# Shaping a minibinder against Ten1

The target is the CST complex subunit Ten1 from Dothideomycetes.

Target sequence: MSGPVPSNLVLLGDLGKCAPGTKVRFLGCVEEYVIKTGTLRLKHDFSASSAPVVANVDIEHVLERVKRSDLELGTWLNVIGHVEHRPEKGVFIQAVAIWDAGNVDLKAYEKAVEKRKEVG

Starting binder: SSEEEVKAIIILLEFLDKLEKIVDKEFAKNKGINKEILKTMEKEFKAFAKLFPSVESKEALRRPFKRAIRYIIIEIQ

Predicted complex (target, then binder):
């Protein structure tokens, strides 16, 4: 009998490196909410030298707990969920928890995540 | 985006890791959410809040902390 699996803290841009089924925790900014499929499209790459990375977050199973303000464009969200790779559609996350990140400094956040990886 | 903000965020990330583990252990032991789990989380938040240098930093973190607890606890149920 195994207990709950702790999430892996990652930057949104690194979600593609996670194996399917991996439980992740990451930060992203709402770029689009696709009502028909219940999918939030989140980004985090502000200084990309390449195409921006977008995470597709399926919120169907958490919809009753999500506030309308969490879905507004430009909202920064913490996401916990499971990675799913969908061919030709990119990285999808099956959300298990979503909550507002508040007024976090994004450059500081990115550096904090990087420094944490160096220690751990 | 000062070094102080980076340090504060590192501590916040570690606090969220600790919170997730505490909730997992207490939920498994009690088969549910009870006020002892909430008291434990509030105690941990108070200790965590002492690490920040300003009232504004403490208040800016209080709401995300409360929401994180609620979502993590609900997910385990």
């Amino acid at each position: 009998m195994s207990g709950p699996v702790p999430s892996n803290l990652v930057l949104l841009g690194d979600l593609g490196k996670c194996a399917p089924g991996t439980k992740v925790r990451f930060l992203g900014c709402v770029e689009e909410y696709v009502i028909k499929t219940g999918t939030l499209r989140l980004k985090h790459d502000f200084s990309a030298s390449s195409a921006p990375v977008v995470a597709n977050v399926d919120i169907e199973h958490v919809l009753e707990r999500v506030k309308r303000s969490d879905l507004e464009l430009g909202t920064w969200l913490n996401v916990i969920g499971h990675v799913e790779h969908r061919p030709e559609k990119g990285v999808f996350i099956q959300a298990v928890a979503i909550w507002d990140a508040g007024n976090v400094d994004l450059k500081a956040y990115e550096k904090a995540v990087e420094k944490r990886k160096e220690v751990g | 985006s000062s070094e102080e903000e980076v340090k504060a965020i590192i501590i916040l990330l570690e606090f969220l890791d600790k919170l997730e583990k505490i909730v997992d252990k207490e939920f498994a032991k009690n088969k549910g959410i009870n006020k002892e789990i909430l008291k434990t989380m509030e105690k941990e938040f108070k200790a965590f809040a002492k690490l920040f240098p300003s009232v504004e930093s403490k208040e800016a973190l209080r709401r995300p902390f409360k929401r994180a607890i609620r979502y993590i606890i609900i997910e385990i149920q």

All structures and binding outcomes described here are computed, and none has been measured.

## Helix 1 and its charged neighbours

What do E20->R + P64->M do to the starting design? The modelled interface deteriorates, and the binder can no longer be placed reliably. Binder E20 normally hydrogen-bonds to target S7 and forms salt bridges with K23 and R25, which would probably repel an arginine. P64, on helix 3, only grazes the target, but its swap may contribute.

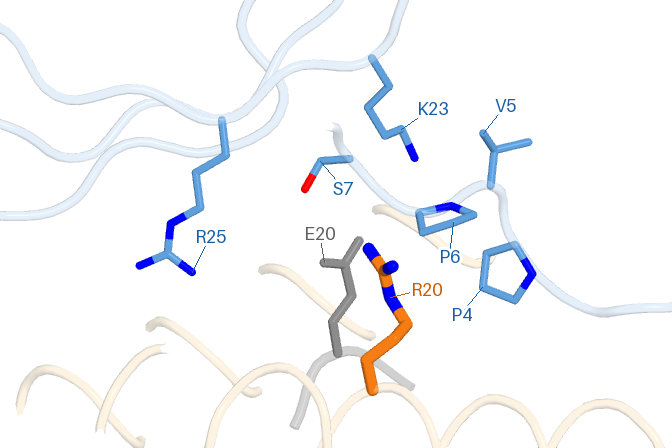
E20->R beside target S7, K23 and R25, with the old side chain gray, the new one orange and the target's residues blue. Here and below, any dashes link polar atoms that lie close in one sampled model; only those that persist from model to model count as bonds in the text.

How about E20->H + D24->N? Computed binding goes down, with no dependable pose. Histidine is mostly uncharged, so it is unlikely to replace E20's salt bridges. Changing D24, which rests against target P4, removes further negative charge.

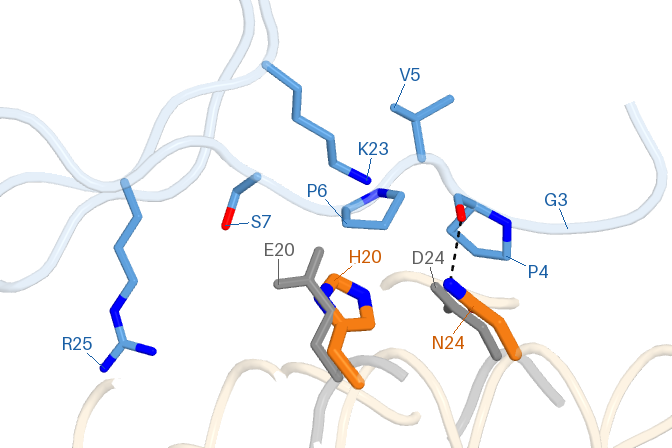
E20->H + D24->N near target P4, S7, K23 and R25.

What happens near the start of the helix, with E5->K + V6->Q? This step is predicted to be deleterious, and the binding mode becomes uncertain. Lysine might relieve the repulsion between binder E5 and target D105. V6, however, nestles among target A108, K111, A112 and K115, where a longer, polar glutamine may fit poorly.

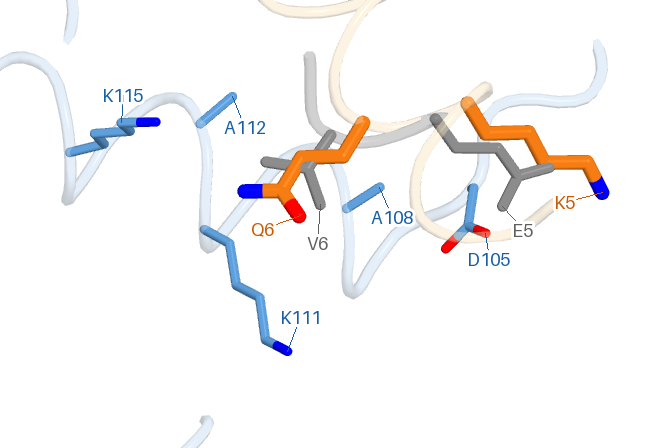
E5->K + V6->Q with target D105, A108, K111, A112 and K115.

And D24->F alone? It is predicted to destabilize the complex. Aromatic rings often stack on proline, so target P4 might seem a good partner, but no trustworthy pose emerges. The ring's bulk or the missing charge could be responsible.

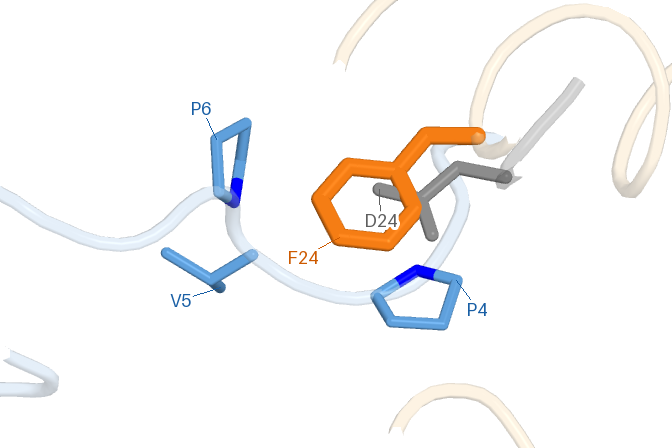
D24->F beside target P4, V5 and P6.

## Helix 3 and the middle of helix 1

What follows from D17->Y + R67->Q + Y71->W + E75->M? Computed binding falls, leaving the binder without a clear placement. Tyrosine cannot reproduce D17's salt bridges to target R25 and R116, a plausible cost. Yet Y71's seat on target A97 and W99 is also altered, so no single swap can be blamed.

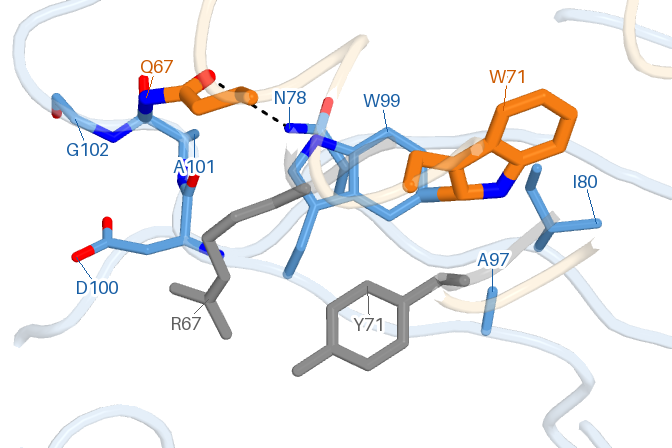
Y71->W + R67->Q near target A97, W99 and D100.

How does S1->P + P64->L + R67->E + I72->L fare? The set is predicted to be damaging, and its geometry is unresolved. Binder R67 lies near target K67 but also pairs with target D70 and leans on D100. Reversing its charge may trade one repulsion for others.

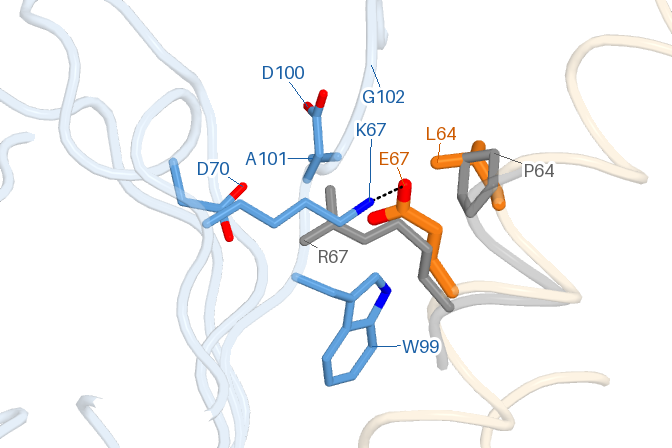
R67->E + P64->L near target K67, D70, W99 and D100.

What should we expect of E20->K + I72->V? The modelled interface deteriorates, with no settled pose, so the starting design remains the running best. I72 has no regular target partner, which puts suspicion on a lysine facing target K23 and R25. Every variant lacking E20's negative charge has fared worse.

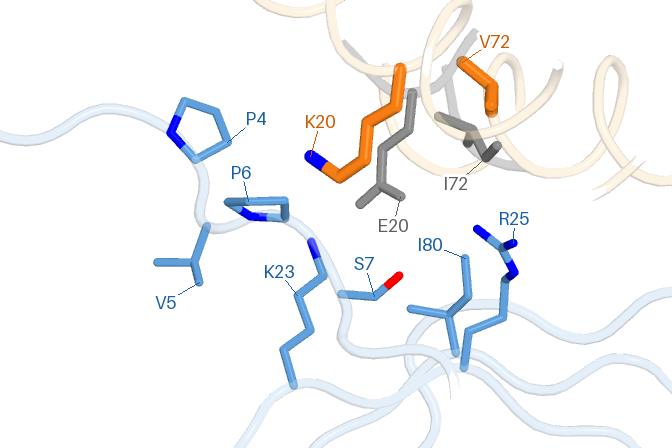
E20->K + I72->V laid onto the earlier design's pose, near target S7, K23 and R25.

What about I72->V + I74->V? The modelled interface improves, and this becomes the running best. Position 72 still has no lasting contact, while V74 loses the touch that isoleucine had on target R65. The contacts do not explain the gain.

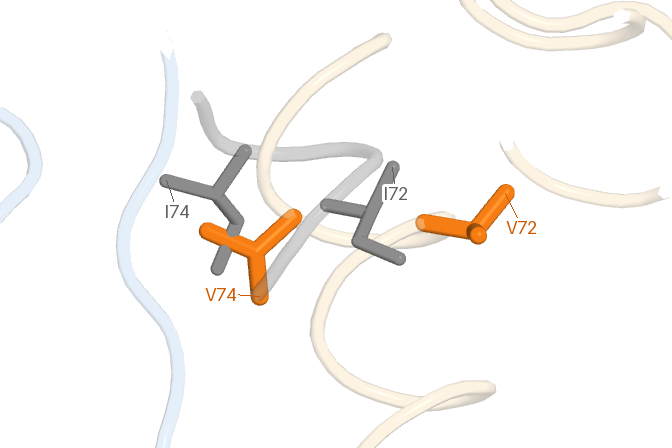
I72->V + I74->V with the old binder laid onto the new pose and no target residue close enough to draw.

## The hydrophobic face of helix 1

Where does L13->F + K25->V + P64->I + R67->Q lead? Computed binding goes down. Binder L13 sits against target L9, A112 and R116. Phenylalanine also reaches Y109 and V113, but the backbone hydrogen bond to target R25 disappears and the binder shifts. Salt bridges to target D100, K23 and R65 vanish too, perhaps outweighing the added packing.

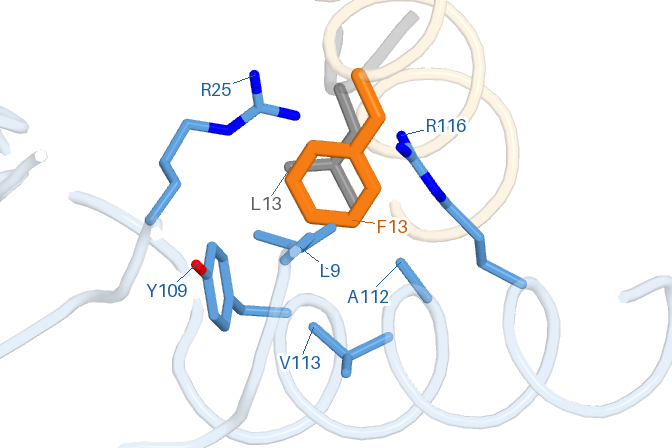
L13->F among target L9, R25, Y109, A112, V113 and R116.

What does I9->F do by itself? It is predicted to be severely damaging, and no credible pose remains. Binder I9 fits against A108, Y109 and A112 on a target helix. Alanines let helices approach closely, probably leaving too little room for a ring.

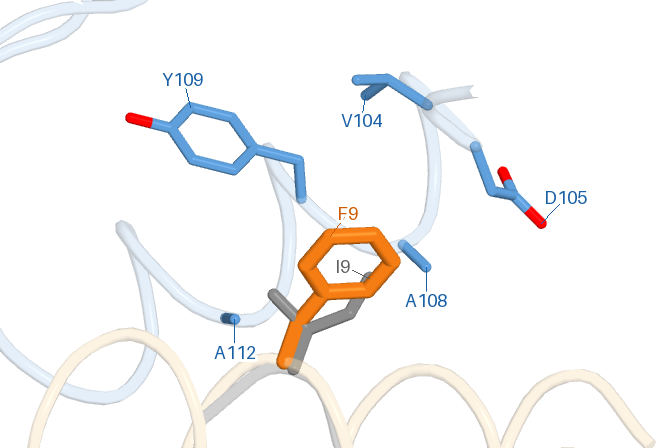
I9->F against target A108, Y109 and A112.

How does the complex respond to V6->M + L16->D + P64->T + E75->Q? Computed binding drops sharply, and the new contacts cannot be read with confidence. Binder L16 had covered target W99, where burying an aspartate would likely be costly. Methionine may also crowd V6's site, and glutamine cannot keep E75's salt bridge to target R65.

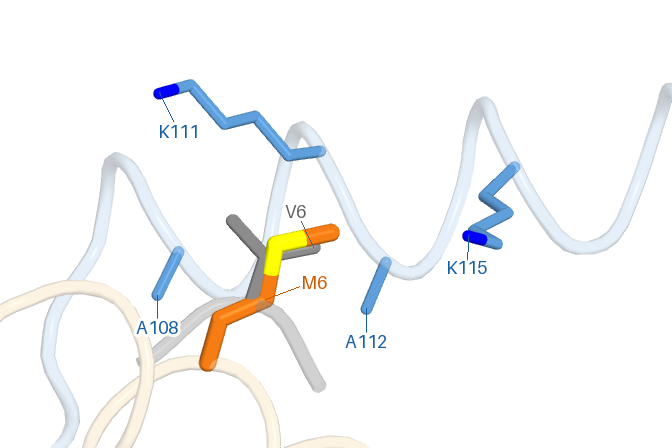
V6->M among target A108, K111, A112 and K115.

And I9->V + L16->K + D17->E + R67->G? The modelled interface deteriorates greatly, with the binder's placement in doubt. These swaps shrink a snug side chain, put charge beside target W99, lengthen the acid serving target R25 and R116, and remove the partner of target D100. Any of them could matter.

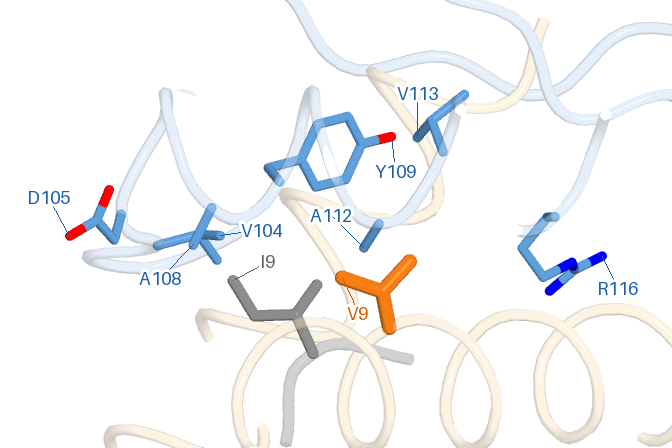
I9->V laid onto the earlier design's pose, near target A108, Y109 and A112.

## The rim of the interface

What comes of E5->A + E75->D? The pair is predicted to be neutral, so the running best stays. Alanine removes a like charge beside target D105, while the shorter aspartate keeps the salt bridge to target R65 but loses the packing. The effects may be small, or may cancel.

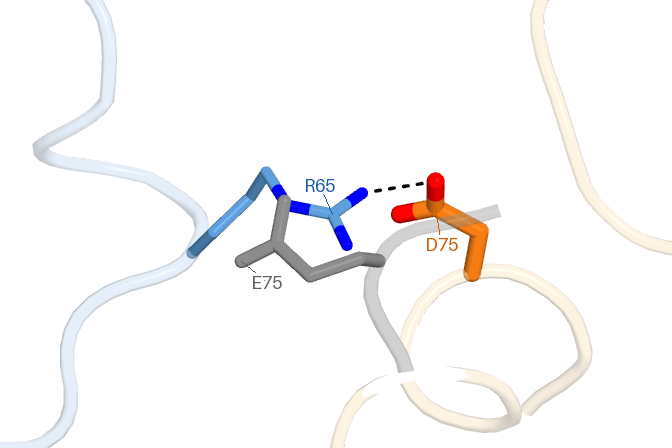
E75->D beside target R65, with the old binder laid onto the new pose.

What is the effect of R70->G + E75->M? It is predicted to stabilize the complex, and both swaps are carried forward. Losing binder R70 removes a positive charge near target K67. M75 gives up the salt bridge but still lies against target R65, now joined by binder V74, and E20 settles closer on target S7. Reduced repulsion and nonpolar packing along the target's arginine may both help.

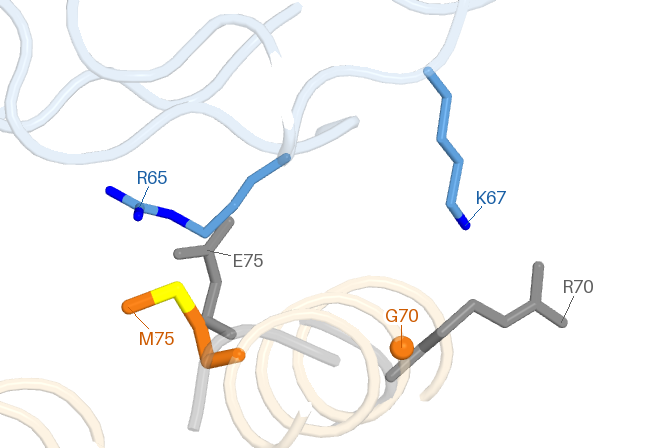
R70->G + E75->M near target R65 and K67.

How about E5->A + F27->W + A60->Q + R63->K? Computed binding goes up, giving a new running best. A5 ends the like-charge encounter with target D105, K63 retains contact with target G102, and neither W27 nor Q60 consistently meets the target. Charge relief may contribute, but E5->A brought no net gain alongside E75->D, so the credit stays uncertain.

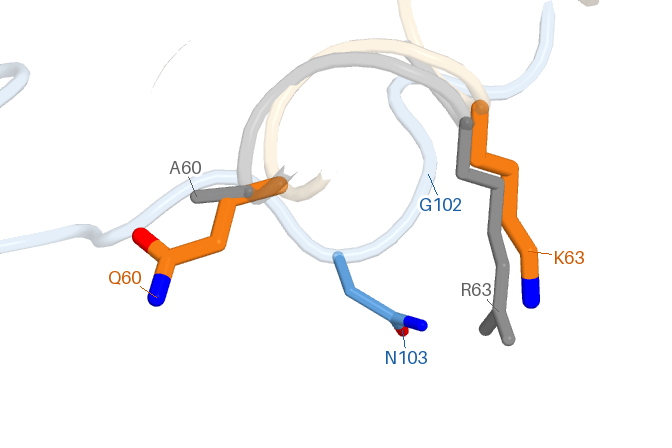
R63->K + A60->Q beside target G102 and N103.

## Packing along helices 1 and 3

What happens with V6->I + D24->S + F45->A + M75->L? This step is predicted to be strongly deleterious. I6 keeps valine's neighbours, but target K23 loses its salt bridges to binder positions 20 and 24. L75 moves from target R65 to V96, and binder L13 lets go of target R25 and Y109. F45, on helix 2, has no stable target contact, though shrinking it might loosen the binder's own fold.

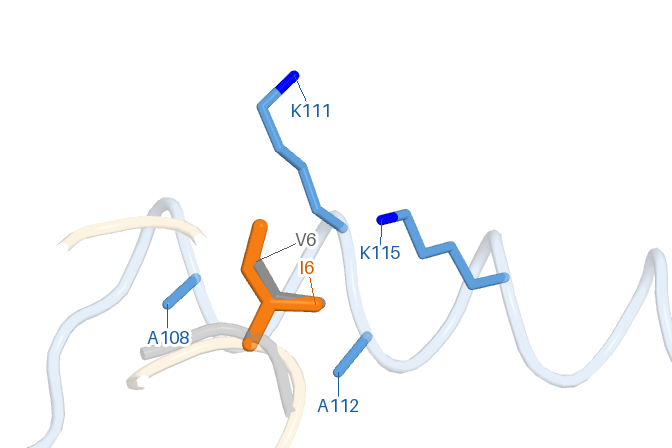
V6->I among target A108, K111, A112 and K115.

What do L13->F + P64->A bring? Computed binding goes down steeply. The ring again reaches target V113 while the binder shifts and the backbone hydrogen bond to target R25 breaks. Binder E20 also loses its packing on target S7 and I80 and its bridge to K23. Phenylalanine may be levering the helix aside, although both F13 variants also replace P64.

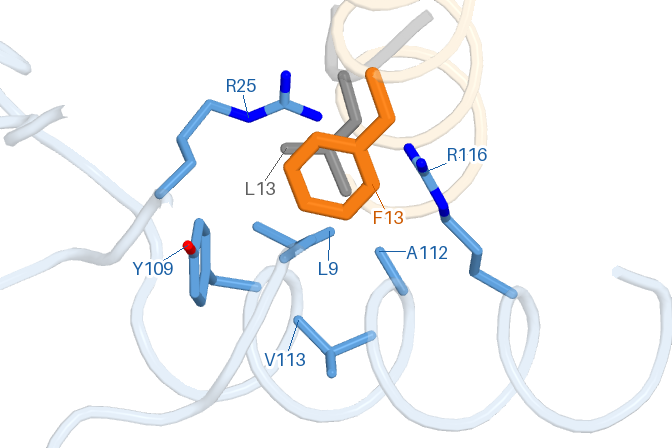
L13->F near target L9, R25, Y109, V113 and R116.

And Y71->R on its own? The swap is predicted to be advantageous, and it is kept. Tyrosine rested on target A97 and W99, whereas arginine holds only W99. A cation–π attraction to the tryptophan is one possible reason, but the contacts do not establish it.

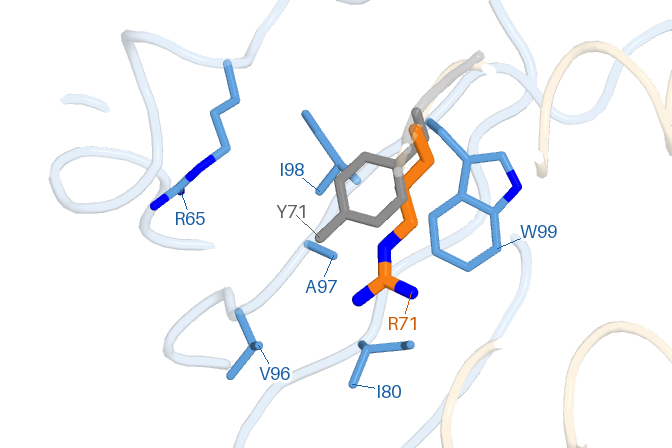
Y71->R near target I80, A97 and W99.

## The whole interface

The design from that step is the best overall, with far better computed binding than the start. It carries E5->A + F27->W + A60->Q + R63->K + R70->G + Y71->R + I72->V + I74->V + E75->M.

Final binder: SSEEAVKAIIILLEFLDKLEKIVDKEWAKNKGINKEILKTMEKEFKAFAKLFPSVESKEQLRKPFKRAIGRVIVMIQ

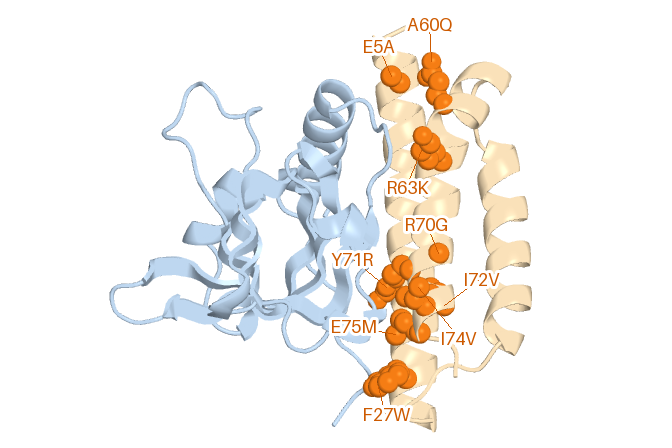
The final complex, with the target pale blue, the binder pale orange and side chains that differ from the start as orange spheres.

What does Ten1 want from a binder? On helix 1, the predictions favor aliphatic side chains of modest size: V6, I9, I10 and L13 against the target helix around A112, and L16 on target W99. They also favor acids at binder positions 17, 20 and 24, facing target R116, R25 and K23.

On helix 3, the favored arrangement has P64 against target V104, R67 paired with target D100, R71 on target W99 and M75 along target R65. Small, uncharged residues at binder positions 5 and 70 avoid like-charge neighbours, although their predicted benefit appears only in combination with other swaps.

The clearest things to avoid are phenylalanines at binder positions 9 and 24, each predicted to be damaging alone. With less certainty, the combined swaps argue against a ring at 13, a charge at 16, anything larger than valine at 6, replacing P64 or R67, and losing the acid at 20.